The starting design was an antibody Fv modelled against a largely helical face of a DUF433 domain-containing protein.

Target sequence: MTVQALKKERTSHPYIVKNKDVCDGSPTIEGTRTRVIDIAIEYEVLGRSPDEIIGSHPHVSLYQIHDALSFYYENRDELDQKIKQDREFITILKGKFPSKMV

Starting Fv: VH: EVQLVESGGGLVKPGGSLRLSCAASGFTFSSDNMHWVRQTPEKRLEWVATIKSSGRRTYFPDSVKGRFTISRDNAKNSLYLQMNSLRAEDTAVYYCARFAVEYIYIFLLSSSVWGQGTTVTVSS VL: DIVMTQTPLSLSVTPGQPASISCKSSQRVFEFLFEDFLNWYLQKPGQSPQLLIYYASNRASGVPDRFSGSGSGTDFTLKISRVEAEDVGVYYCMQEQKNKFTFGGGTKVEIK

Folding the sequences together gives this model.
Amino acid sequence: MTVQALKKERTSHPYIVKNKDVCDGSPTIEGTRTRVIDIAIEYEVLGRSPDEIIGSHPHVSLYQIHDALSFYYENRDELDQKIKQDREFITILKGKFPSKMV
Amino acid sequence: EVQLVESGGGLVKPGGSLRLSCAASGFTFSSDNMHWVRQTPEKRLEWVATIKSSGRRTYFPDSVKGRFTISRDNAKNSLYLQMNSLRAEDTAVYYCARFAVEYIYIFLLSSSVWGQGTTVTVSS
Amino acid sequence: DIVMTQTPLSLSVTPGQPASISCKSSQRVFEFLFEDFLNWYLQKPGQSPQLLIYYASNRASGVPDRFSGSGSGTDFTLKISRVEAEDVGVYYCMQEQKNKFTFGGGTKVEIK
């Protein structure tokens, strides 16, 4: 096992990795800073097709987008809970420091 | 300011056609999904069409599918609704709309914006 | 197809008193990131609809805090803690599923 392998946690999905130095260890497409949850939001909330999502992610292929969506739905409870925790934390900060938040 | 202005409404006979237009200003139109919603004389609101930001994906309820077409010209900040084979039940005020979207649950990416509406009357 | 049923159909309220509007869906409303995609609109006389509440409970910008939304799954409620004259109009719930949208039948709110 090399030093590079110790920094990156592979998942059961060939193109999805976790690396604490990249987006705080959120699942990302390997070799990018594109988070799985960003792809899920574009698909579910913005209603973009995988082809349209590619247009805003210059280092990502169609099969990587599909792998990210597959990973999201397989791990939905965990990923959704993480986003909820982040939302609650930001709300607390806005309450304490309203002039410093967007 | 963010603005949507509909035009092209009027009186048309059953079986006829009409094309509605919507001029958008004050926002990056090409980034947003757009919708048509109609309000019947009974004051019911009915969604009638959606077009995605790129213009390549469109969606319709069964009540208008096959009769209505939605399109956009992102260079002109314009949205269109082509209505064919019109029926009396298509009589309504037609609104062009952008729906609210929250991105990353913290930031409102797009606010809700509706135009003033344009009246379509289908009558013999 | 999902059906959205609002009750009551109309409501006559003394100024300063509370009002409550129910919206029930025939099946579970779309949920993403723990948010139910159920929105509330107000159409004031002579105006186009304006958003009050998005994702069941979030107030849109500029909406007074006397408006609140709650509920989940199939049962949703809009409350006005103290009705004011500017609150008259027709209130609509709307469910959104990715690429499909359905409005409730509307609730007319008047001042007595």

Every structure and outcome described here was computed, and none was measured in an assay. Binder residues are marked VH or VL, unmarked residues belong to the target, and numbering runs sequentially along each chain.

CDR-L1 laid VL F32, VL L33, VL F34 and VL F37 across the target helices bearing I41, V45 and I83. CDR-H3 shared this surface, with VH Y103 against I41 and VH Y105 against D86 and R87. CDR-H2 met a more polar stretch, from the loop at G47 to the acidic D51 and E52. Each mutant was made from, and compared with, the current lead, meaning the best design up to that point.

VH Y105F, in CDR-H3, scored level with the starting design. The tyrosine had rested on D86 and R87, whereas the phenylalanine lay against I83, R87 and I90. Elsewhere, VH R57 lost its hydrogen bond to S49, and its salt bridge with D51 passed to VH R56. The hydroxyl appeared dispensable, but removing it brought no advantage, and tyrosine was kept.

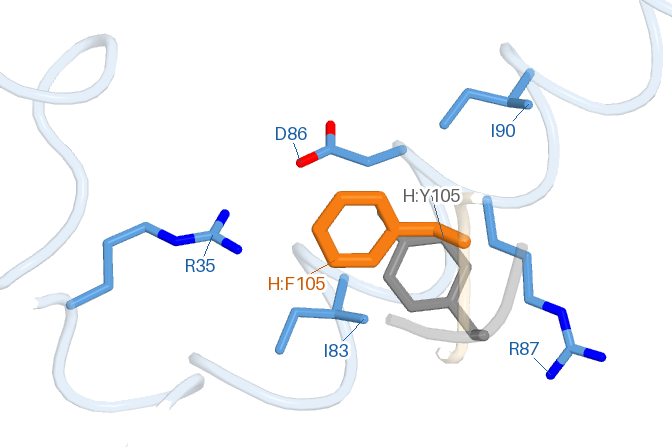
VH Y105F near target I83, D86, R87 and I90, with the old side chain in gray, the new one in orange and target residues in blue. Throughout, dashed lines are the polar contacts of just the one model drawn; some don't hold up in repeat predictions, and the text doesn't count them.

VL F37L, in CDR-L1, was predicted to impair binding. The phenylalanine had covered V45, and the mutant could not be placed reliably on the target. Leucine is also hydrophobic, so the reach or flat shape of the ring may have been what mattered.

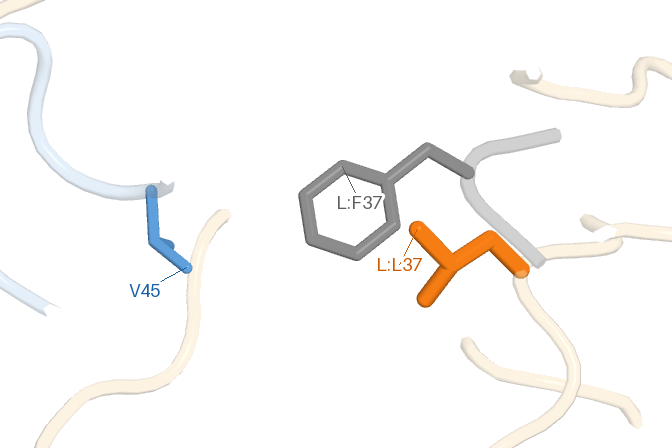
VL F37L beside target V45.

VL F32Y scored below the current lead. The original ring sat among A40, I41, E44, V45 and Y72, while the mutant's pose was uncertain. A plausible reading is that this mostly nonpolar pocket offered an added hydroxyl too little room or no suitable partner.

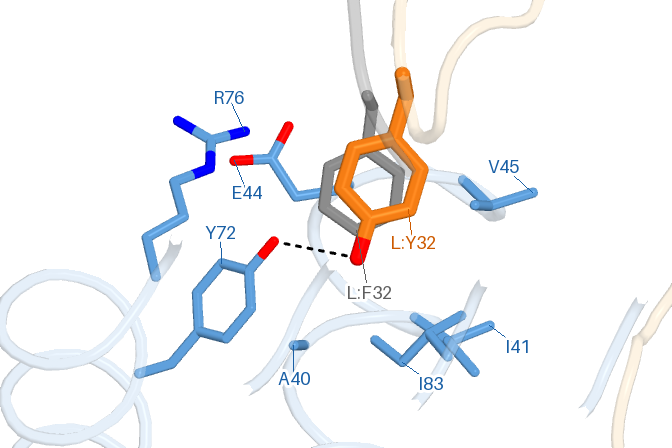
VL F32Y among target A40, I41, E44, V45 and Y72.

With VL E31D, the Fv was predicted to bind worse. This CDR-L1 glutamate had only grazed R76, and aspartate keeps the charge on a shorter side chain. No dependable pose emerged, and so faint an original contact does not explain the loss.

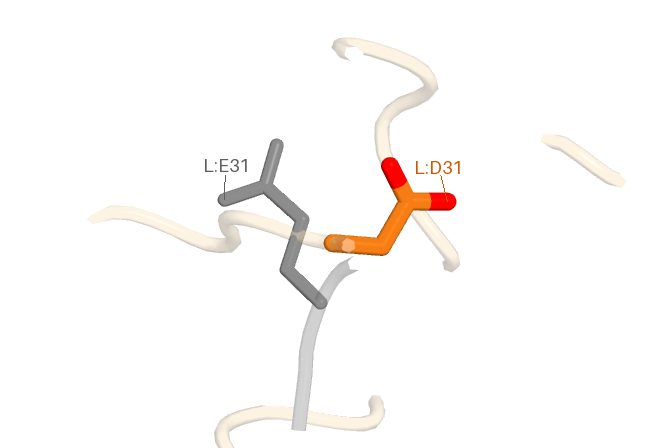
VL E31D, with no target residue near enough to be drawn.

VL F32T was predicted to weaken binding. It put a small, polar, branched side chain in place of the ring that had reached from A40 and I41 to V45 and Y72. The mutant's placement was unresolved, but threonine probably could not fill that space. The starting design remained the current lead.

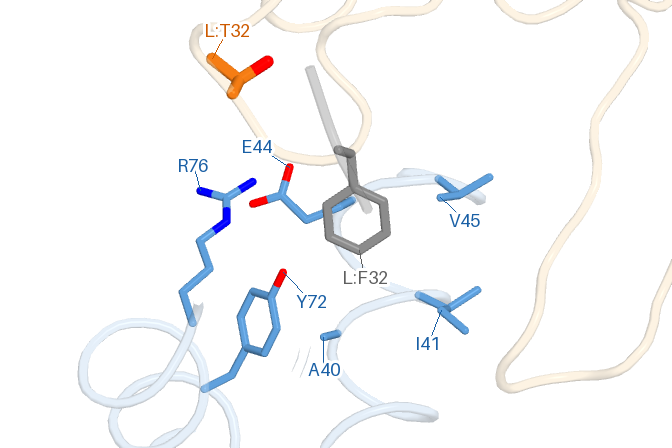
VL F32T, laid onto the earlier design's pose, with target A40, I41, E44, V45 and Y72.

VH S53P, in CDR-H2, was predicted to improve binding greatly. Serine had scarcely reached R48, whereas proline settled against it. New hydrogen bonds formed around the site: the backbone of VH S31 and residue VH N33 both engaged R48, and VH K52 engaged the backbone of G47. Proline supplies a nonpolar ring and restricts its own backbone, so it may have held CDR-H2 in a shape that matched the target loop. This mutant became the current lead.

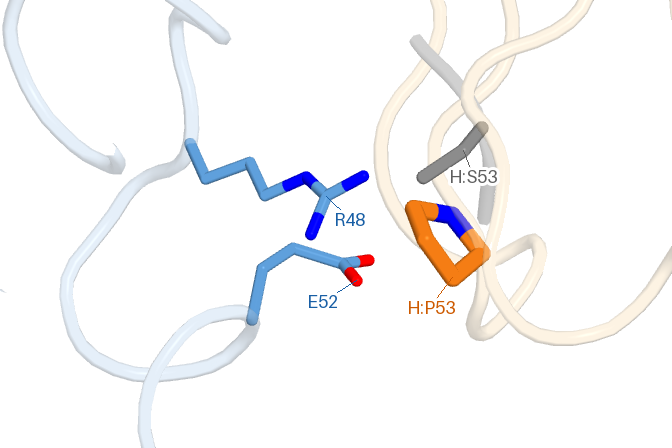
VH S53P near target R48 and E52.

VH Y103F, in CDR-H3, scored above that lead. The tyrosine had hydrogen-bonded to D38 in the starting design, but in the current lead it merely rested on I41. Phenylalanine kept that contact and extended it to V45. A hydroxyl without a partner is costly to withdraw from water, which may be why the plain ring suited this hydrophobic patch. The substitution was carried forward with VH S53P.

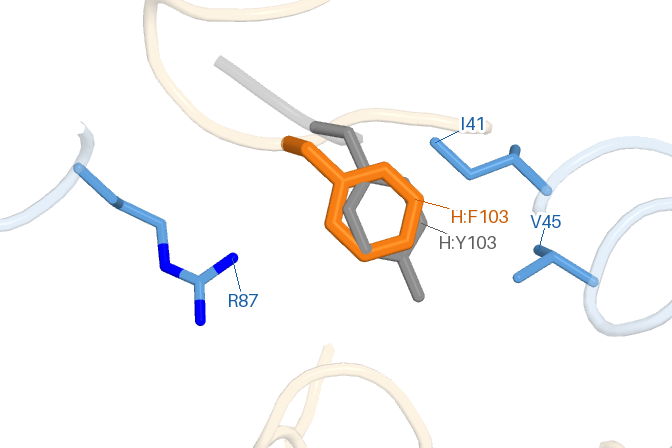
VH Y103F with target I41, V45 and R87.

VH P53Y was predicted to bind far worse. Tyrosine still lay against R48, but the hydrogen bond from VH N33 to R48 disappeared. VH K52 also left E52 and exchanged its hydrogen bond to the G47 backbone for simple packing. Touching R48 was apparently not enough. Together with the serine result, this suggested that proline mattered for the loop geometry it imposed, and it was retained.

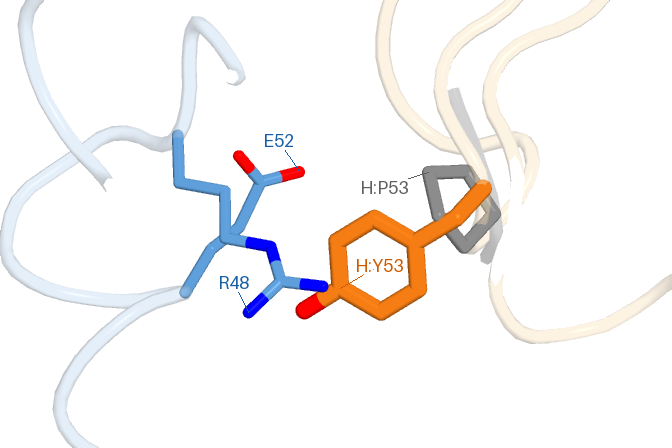
VH P53Y near target R48 and E52, with the old binder laid onto the new pose.

VL E35W, in CDR-L1, fell below the current lead. Glutamate had both lain along R87 and formed a salt bridge with it, and tryptophan preserved only the packing. Hydrogen bonds from the VH S54 backbone to E52 and from VL N99 to the G47 backbone were also lost. The larger ring seemingly could not compensate for the missing polar interactions.

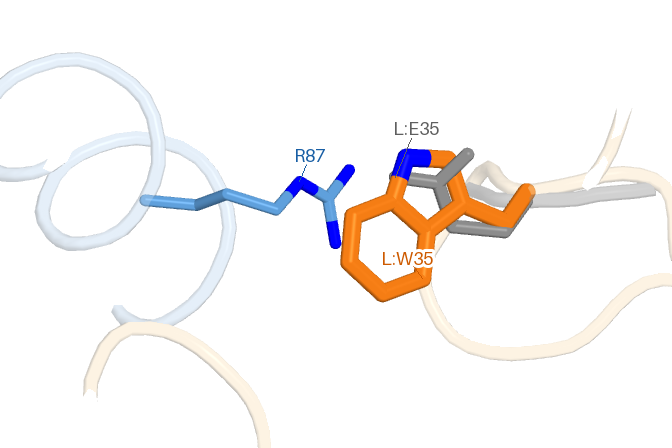
VL E35W beside target R87.

VL L33F was predicted to impair binding severely. Leucine had fitted against I37, I41 and D80 while its backbone hydrogen-bonded to R87. Phenylalanine kept I37 and I41 and reached I83, but gave up D80 and the backbone bond. The bulkier, stiffer side chain may have displaced the main chain, showing that a hydrophobic site can still be selective about shape.

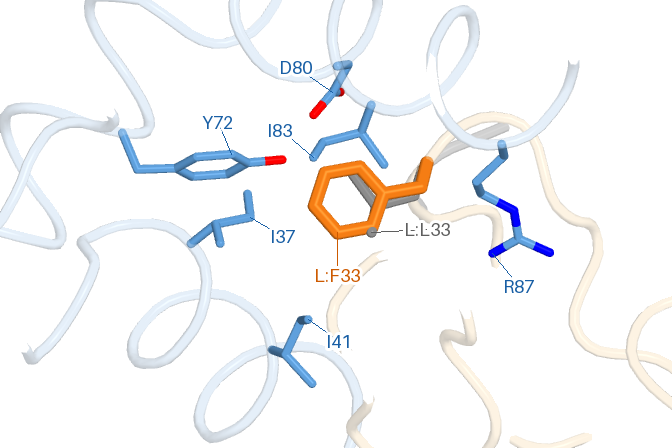
VL L33F among target I37, I41, D80, I83 and R87.

VH I106V, in CDR-H3, left predicted binding essentially unchanged. Isoleucine had lain on D86 and R87, while the smaller valine met I41 and made a backbone hydrogen bond to R35. One set of contacts seems to have offset the other, and isoleucine stayed.

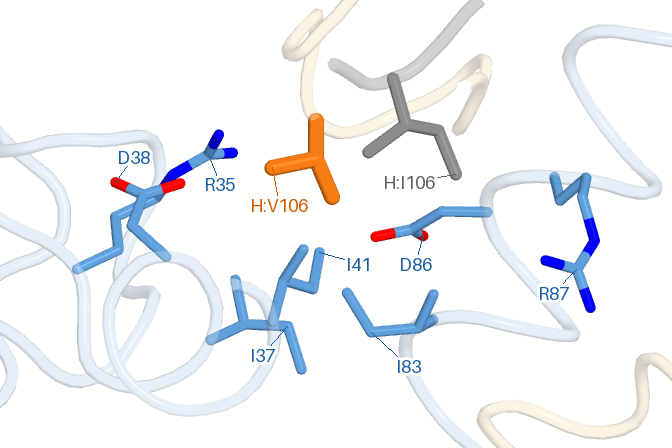
VH I106V with target R35, I41, D86 and R87.

VH F107D scored about the same as the current lead. The ring had covered R35, I37 and I41, and aspartate made no lasting contact with the target. However, VH I106 now met I37 and VH L108 met I41. These hydrophobic neighbours in CDR-H3 may have stood in for the lost ring. The substitution was not adopted.

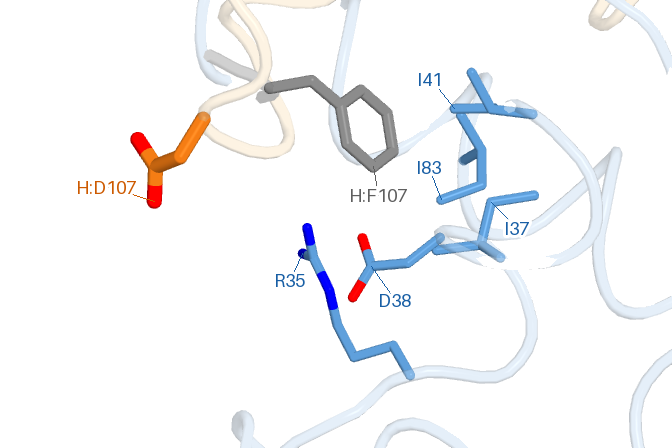
VH F107D near target R35, I37 and I41.

VH F107V made no appreciable difference to predicted binding. Valine only brushed R35 and I41, while VH I106 gained contact with I83. Since both a charged and a small hydrophobic replacement were tolerated, the ring probably contributed less than its contacts implied. The current lead was unchanged.

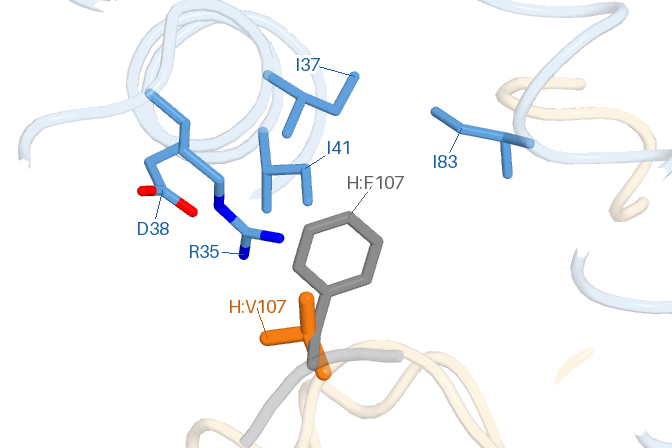
VH F107V with target R35, I37, I41 and I83.

VH R57Y, in CDR-H2, was predicted to bind better. Arginine had hydrogen-bonded to S49, formed a salt bridge with D51 and leaned on E52. Tyrosine instead hydrogen-bonded to D51 and lay across both D51 and E52. Elsewhere, VH K52 gained packing against G47 and VH V101 against V45, VH F103 traded V45 for R35, and VL N99 lost its bond to the G47 backbone. A rigid ring tipped with a hydrogen-bond donor may have fitted this acidic edge better than a flexible cation, although the wider adjustments could also have contributed. This mutant became the current lead.

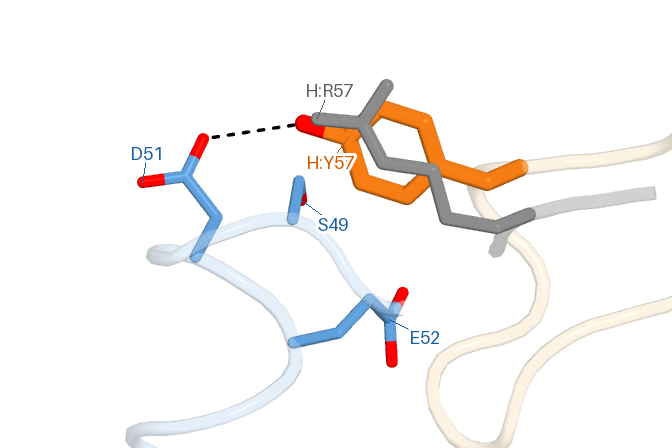
VH R57Y beside target S49, D51 and E52.

VL F32K scored far below the new lead. Phenylalanine had still occupied the pocket formed by A40, I41, E44, V45 and Y72, and the lysine mutant yielded no trustworthy pose. Although E44 offered an opposite charge, losing the ring and bringing a cation into mostly nonpolar surroundings probably outweighed any attraction.

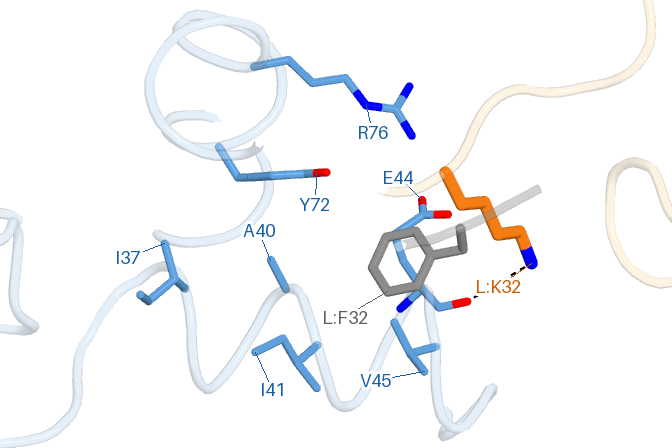
VL F32K among target A40, I41, E44, V45 and Y72.

VH R56G, in CDR-H2, was predicted to impair binding. Arginine had made only glancing contact with D51 and E52, and glycine made none that persisted. VH Y57 also lost its packing against D51, as did VH I106 against I90. The arginine may have supplied a useful positive charge near the acidic pair, or glycine may have loosened the loop. Arginine was kept.

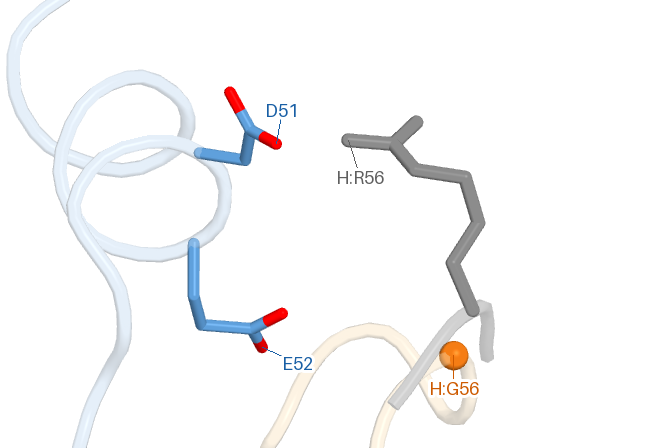
VH R56G near target D51 and E52.

The best design overall was VH S53P + VH Y103F + VH R57Y, with VL unchanged. It was predicted to bind far better than the starting Fv, and its interface was modelled with confidence.

Final Fv: VH: EVQLVESGGGLVKPGGSLRLSCAASGFTFSSDNMHWVRQTPEKRLEWVATIKPSGRYTYFPDSVKGRFTISRDNAKNSLYLQMNSLRAEDTAVYYCARFAVEFIYIFLLSSSVWGQGTTVTVSS VL: DIVMTQTPLSLSVTPGQPASISCKSSQRVFEFLFEDFLNWYLQKPGQSPQLLIYYASNRASGVPDRFSGSGSGTDFTLKISRVEAEDVGVYYCMQEQKNKFTFGGGTKVEIK

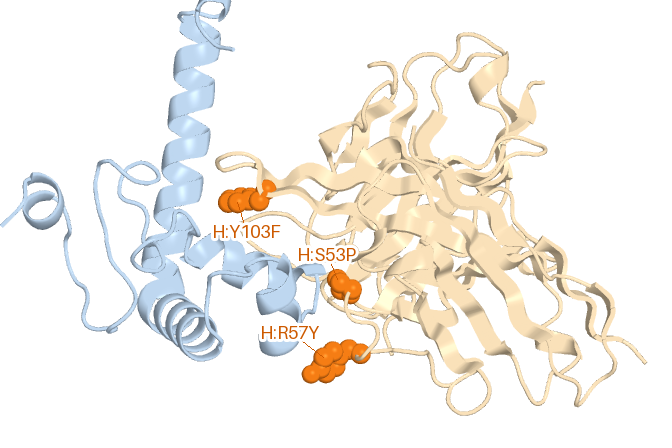
The whole final complex, with the target in pale blue, the binder in pale orange and the side chains that differ from the start as orange spheres.

On the target's helical face, the predictions favored closely fitted hydrophobic side chains: VL F32 in the pocket by I41 and Y72, VL L33 between I37 and I83, VL F37 over V45, and VH F103, free of a hydroxyl, against I41. They disfavored polar or charged replacements for VL F32, a bulkier ring for VL L33 and a smaller side chain for VL F37. They also preferred glutamate to aspartate at VL 31 and to tryptophan at VL 35. VH positions 105 to 107 were more forgiving, shifting their contacts with little predicted effect for the substitutions tried.

Along the target's polar stretch from L46 to E52, the predictions favored proline at VH 53 against R48, hydrogen bonds from VH S31, VH N33 and VH K52, and tyrosine at VH 57 over D51 and E52. A large aromatic at VH 53 and glycine in place of VH R56 were disfavored, probably because this region depends on a loop that holds its neighbouring contacts in position.